# Designing a nanobody against a MarR family regulator

How does a binder grip a mostly helical surface where greasy side chains sit among amides and charges? Covering the nonpolar atoms also takes water away from their polar neighbours, which then need new partners. A nanobody faces this problem on our target, a MarR family transcriptional regulator from Paenibacillus. Every structure and binding outcome here is computed rather than measured.

Target sequence: MIKGANHISEQIHFVSILQKSYIQKQLSKIELNEIQARTINYILTHPGTIQRDLAQYLGKQDATITNILKNLEKGKYITRKITVGNERQKQLYLTEGGEKLAELIQNIFFDLEKVILSSLSNSEINNLMNGLKKVSHDLEQNT

Starting nanobody: QVQLQESGGGLVQAGGSLRLSCAASGNIRALLIMGWYRQAPGKEREFVAAIRSSGSTEYADSVKGRFTISRDNAKNTVYLQMNSLKPEDTAVYYCASFFNYYWGQGTQVTVSS

The predicted pose of the binder on its target:
């Protein structure tokens, strides 16, 4: 696997680590982690979702999601509404404060995109996107 | 759910202008950062412009000074004013939310010399 410096797989991994570090650092400034941020964004785009669907989206166990939702509700970023006949599957919505937080989260990811785009020419961006799509396709077929 | 509908494309001579519109319906509260992308024949989609709900804007270098993105939150509509059009601007233009969760169907812009 590793044959020396500058292998493409090692560069992809390194850039992924740098992106994760950037995002985590920016989210910590607004007292969030990545899972909380993904939760808020999912509820923004899927108002009325339930905990089971959120857990499936995030790839986490229900107990983990329960703790995330408790913290977000305590922060007044989400509300839960009970549906008639199903008091245990509460529907999730962002509050006005939650929507403002979602905007801060999306700005963090947008700023990362700007940094990446500023590092590359238009032709480099086009070639990189095409190459990453091809690699992603082949990797999905081998796993 | 959000539905995005572009309009305003067409055929225009080089040096001309077009104004694209993107009307949004549905869960419009999810539309925090909106943008325009374009795809020329044989190329990947590329970023053109973005606008935040605050009104702040970003542009690809290839369109700076010629294109202006704007947003009318009362009408839930995003606009792209395209001036000084060039043949290389020929593409299908797509309206999209950031993260690309929601895309329009696209509108053709053809710039003839």

Numbering runs sequentially along each chain, with no antibody scheme. Each candidate is compared with the parent sequence, the best design so far.

## I33N

The binder's I33, in CDR1, rests against target Q106 and F110. With I33N, is binding tightened or loosened?

Prediction: Loosened, by the look of it. The candidate cannot be placed reliably on the target, but a small amide plausibly covers a phenyl ring poorly.

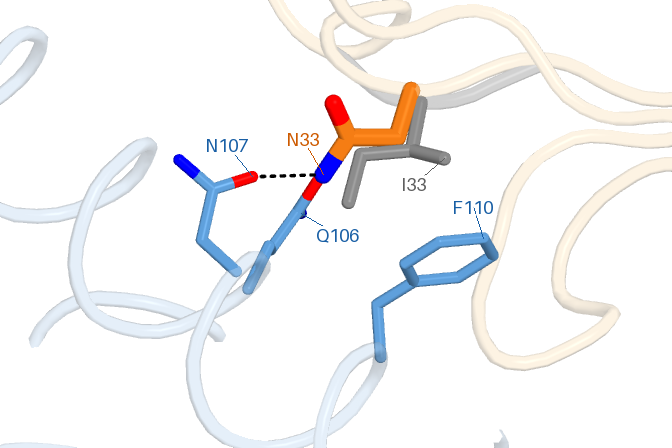
I33N, with the old side chain gray, the new one orange, and target Q106, N107 and F110 blue. Only one of the repeated predictions is pictured each time, with dashes for its possible hydrogen bonds; only those that persist from model to model count as bonds in the text.

## I33V

Say we engineer I33V into the binder, trimming a carbon from the side chain that meets target Q106 and F110. Gain, loss, or no real change in binding?

Prediction: A large loss. No trustworthy pose emerges. Valine is still nonpolar, so isoleucine's reach probably matters too.

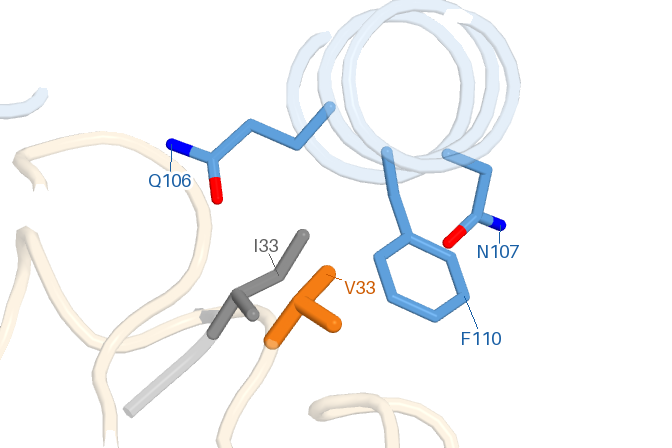
I33V beside target Q106, N107 and F110.

## R52I

In CDR2, R52 hydrogen-bonds to target N107, lies against F110 and forms a salt bridge with D111, though near the like-charged K114. How does R52I alter the way the binder recognises the target?

Prediction: Recognition worsens greatly. The new geometry is uncertain, but losing both polar interactions likely outweighs any relief from repulsion.

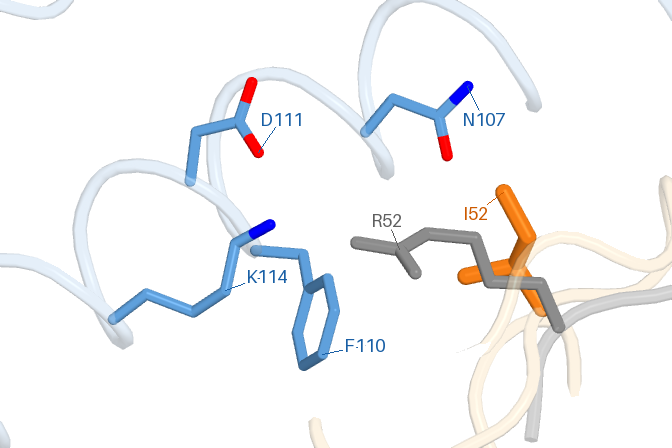
R52I beside target N107, F110, D111 and K114.

## I33Y

I33Y puts an aromatic ring where isoleucine touches target Q106 and F110. Does binding tighten or loosen?

Prediction: It loosens sharply, with no dependable pose. Tyrosine may be too bulky. With smaller and larger replacements both failing, this position seems to need a close fit.

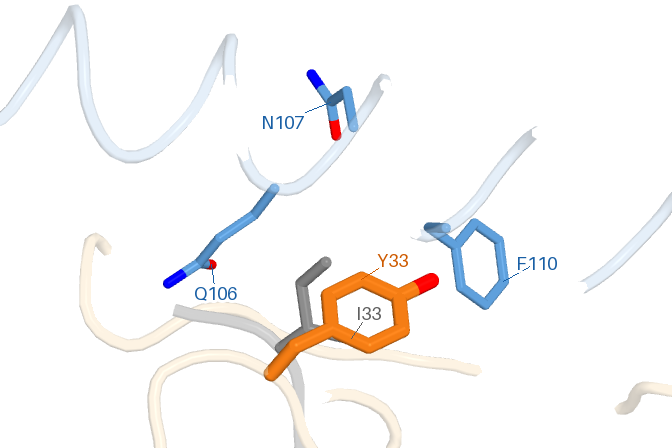
I33Y beside target Q106, N107 and F110.

## S53G and F99L

The binder's S53, in CDR2, hydrogen-bonds to target E103, while its F99, in CDR3, contacts target Q106 and F109. Say we introduce S53G and F99L together. Gain, loss, or no real change?

Prediction: Gain, and both changes enter the parent sequence. G53 bonds to target E103 through its backbone, and L99 keeps the same partners as phenylalanine. The hydroxyl and the ring appear dispensable, though neither change can be credited alone.

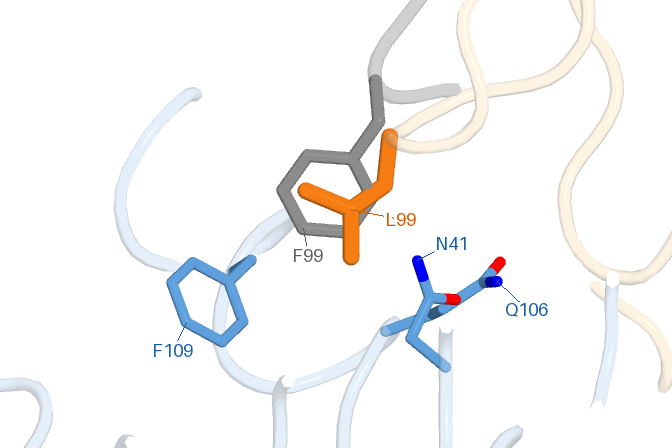
F99L beside target N41, Q106 and F109.

## E58D

E58, in CDR2, touches target F110 and K114 and makes a salt bridge with that lysine. How does E58D alter recognition?

Prediction: Recognition improves, and D58 is carried forward. The contacts stay the same, so they do not explain the gain. Perhaps the shorter acid gives up less freedom in forming the bridge.

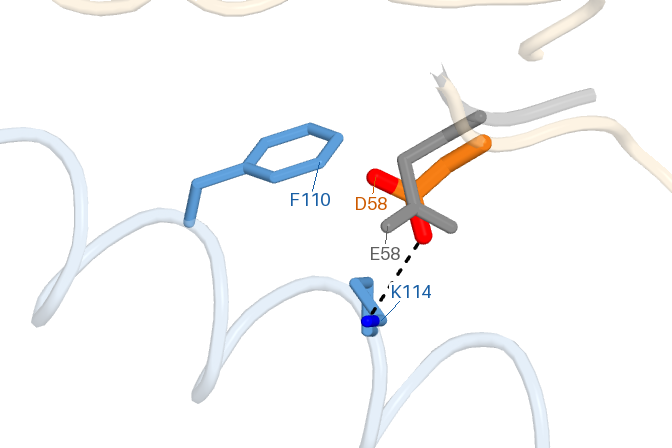
E58D beside target F110 and K114.

## A30V and S54I

A30, in CDR1, nestles against target L44 and T45, while S54, in CDR2, only grazes target E103. With A30V and S54I, is binding tightened or loosened?

Prediction: Much loosened, it seems. V30 touches only L44, and I54 remains peripheral. Binder N27 loses its hold on target L44 and P47, and binder K43 leaves target N126. Valine may push CDR1 outward, but the two changes cannot be separated.

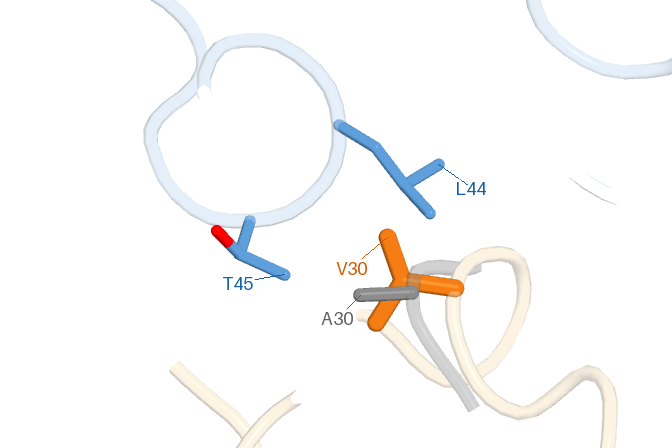
A30V beside target L44 and T45.

## R52K and L99F

The binder's R52 engages target N107, F110 and D111, and its L99 meets target Q106 and F109. Say we keep the charge with R52K and restore the ring with L99F. Gain, loss, or neither?

Prediction: A large loss. K52 keeps the D111 salt bridge but touches N107 without a hydrogen bond, and F99 adds contact with target N41. Binder A30 loses target T45, and the framework loses interactions with target N126. Charge alone may not replace arginine's hydrogen bonding, although L99F could share the blame.

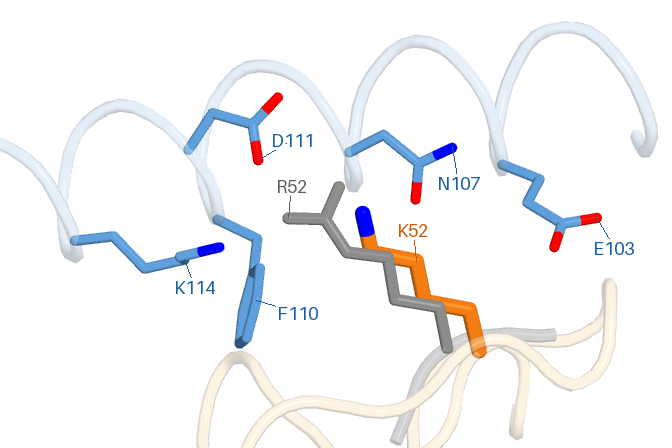
R52K beside target E103, N107, F110, D111 and K114.

## L32V

L32, in CDR1, spans target L44, A102, E103 and Q106. How does L32V affect recognition?

Prediction: Recognition is essentially unchanged, and the parent sequence keeps leucine. V32 reaches only E103 and Q106, and binder K43 slips off target N126, suggesting that the lost contacts contribute little.

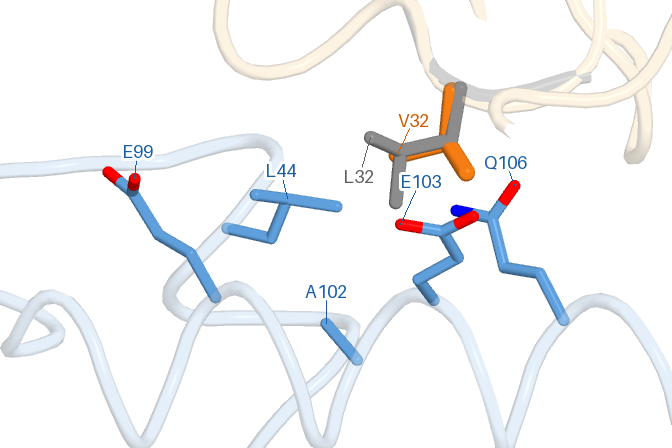
L32V beside target L44, E99, A102, E103 and Q106.

## Y101G

Y101, in CDR3, has no lasting contact with the target. With Y101G, is binding tightened or loosened?

Prediction: Tightened, apparently, and G101 joins the parent sequence. Glycine has no steady partner either, so contacts offer no explanation. It might let the loop settle more comfortably.

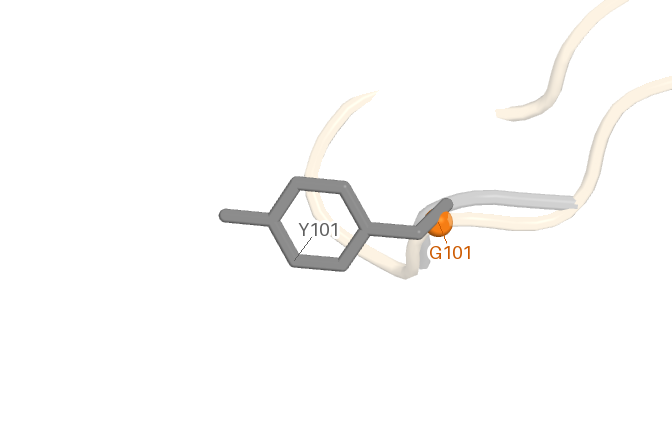
Y101G, with no target residue near enough to draw.

## L32Q and I33N

The binder's L32 lies against target L44, A102, E103 and Q106, and its I33 against target Q106 and F110. Say we make both polar with L32Q and I33N. Gain, loss, or no real change?

Prediction: A large loss. Q32 hydrogen-bonds to the target backbone at E99 and E103, and N33 to target N107, while binder E44 loses its backbone bond to target N126. The new bonds probably fail to repay the lost nonpolar packing, since water already offers amides good partners.

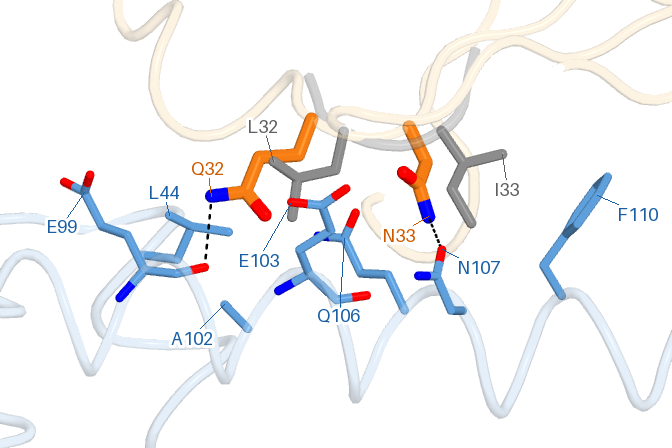
L32Q and I33N beside target L44, E99, A102, E103, Q106, N107 and F110.

## R29H and R52F

R29, in CDR1, forms a salt bridge with target E99, and binder R52 holds target N107, F110 and D111. How do R29H and R52F alter recognition?

Prediction: Recognition worsens greatly. H29 touches target L44 and hydrogen-bonds to E99, while F52 contacts target N107 and F110 without polar bonds. CDR1 gains backbone bonds to target Q106, but its N27 and A30 let go of target L44. Losing two salt bridges is a likely cause, with each change's share unknown.

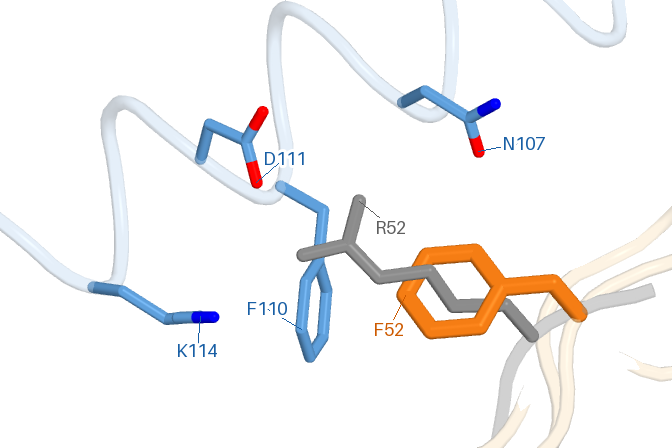
R52F beside target N107, F110, D111 and K114.

## S54D

The binder's S54 just brushes target E103. Does S54D tighten binding or loosen it?

Prediction: Seemingly neither, so serine stays. D54 also makes only glancing contact, and water presumably screens the two acids from each other.

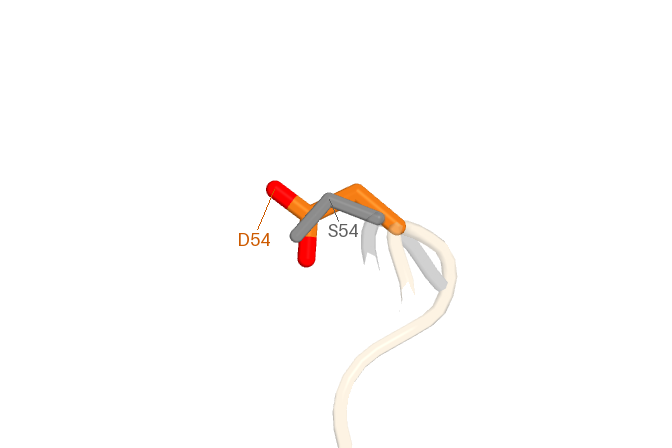
S54D, with no target residue near enough to draw.

## N100W

N100, in CDR3, hydrogen-bonds to target N41 and leans on T45. Say we engineer in N100W. Gain, loss, or no real change?

Prediction: A large loss. W100 touches target N41, T45 and Q106, but the hydrogen bond disappears. Framework E44 also loses its bond to target N126 and its packing against M129 and K133, so the bulky ring may tilt the whole nanobody.

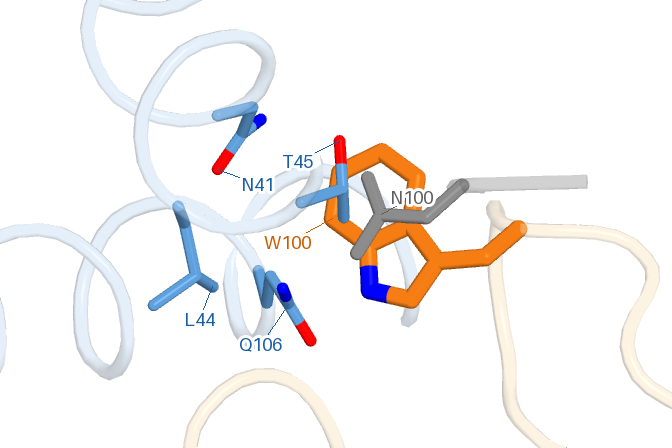
N100W beside target N41, L44, T45 and Q106.

## N27D

N27, in CDR1, hydrogen-bonds to the backbone of target L44 and sits against P47. How does N27D alter recognition?

Prediction: Recognition worsens. D27 loses the bond and scarcely reaches P47, though binder N100 gains a hydrogen bond to target Q106. The likely reason is that asparagine can donate a hydrogen to a backbone carbonyl, whereas charged aspartate cannot.

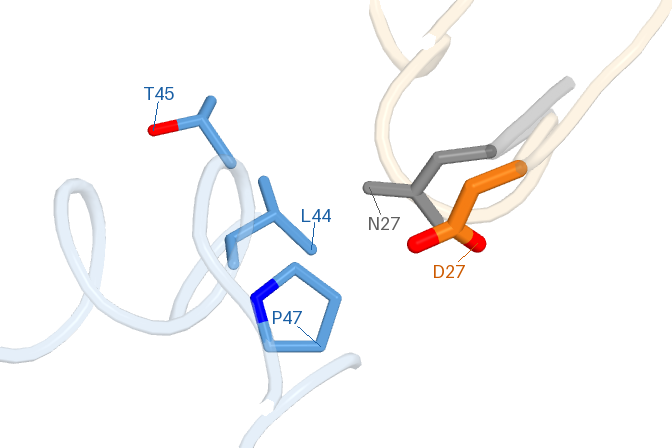
N27D beside target L44, T45 and P47.

## F98I

F98, in CDR3, covers target F109, F110 and E113. With F98I, is binding tightened or loosened?

Prediction: Loosened, by the look of it. I98 retains only F110. Binder E46, L99 and N100 pick up contacts, while its E44 and F47 shed some. A broad ring probably bridges the two target phenylalanines better than a branched chain does.

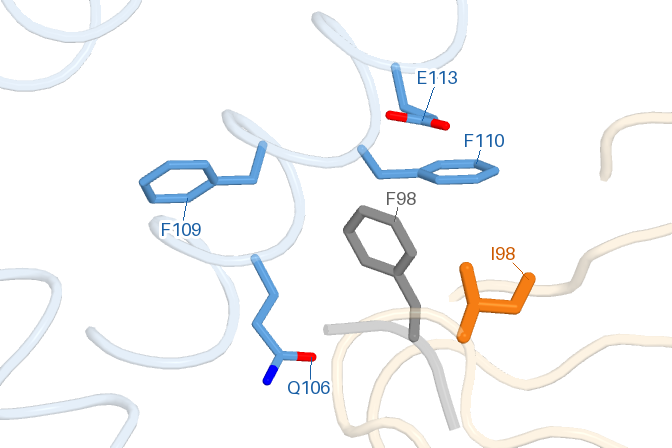
F98I beside target Q106, F109, F110 and E113.

## What this target wants

The best design carries S53G, E58D, F99L and Y101G. It is predicted to bind far better than the starting nanobody, with a confidently modelled interface.

Final sequence: QVQLQESGGGLVQAGGSLRLSCAASGNIRALLIMGWYRQAPGKEREFVAAIRGSGSTDYADSVKGRFTISRDNAKNTVYLQMNSLKPEDTAVYYCASFLNGYWGQGTQVTVSS

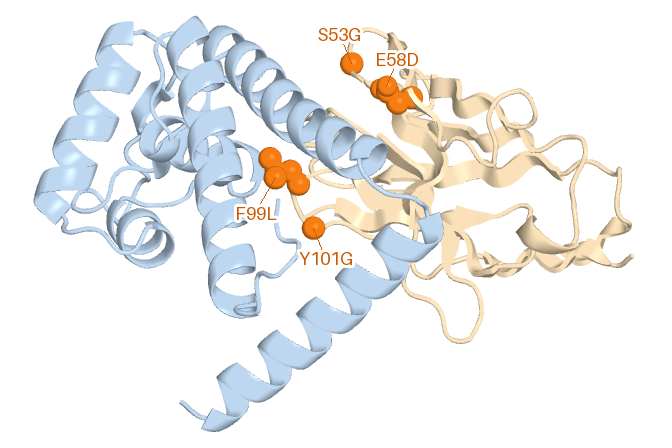
The final complex, with the target pale blue, the binder pale orange and the changed side chains as orange spheres.

The predictions favor close packing around target Q106, F109 and F110, supplied by isoleucine at binder position 33 and phenylalanine at 98. Leucine at 99 and glycine at 53 are favored as a pair.

Around that core, they favor specific polar partners: binder R52 for target N107 and D111, the short acid D58 for target K114, and asparagines at 27 and 100 for the target's L44 backbone and N41. Glycine is preferred over tyrosine at binder position 101, while position 32 tolerates valine and 54 tolerates aspartate.

They argue against resizing the binder's I33 or making it polar, replacing its R52, removing the hydrogen-bond donor at 27, and adding bulk near target T45 at binder position 100 or, less certainly, 30.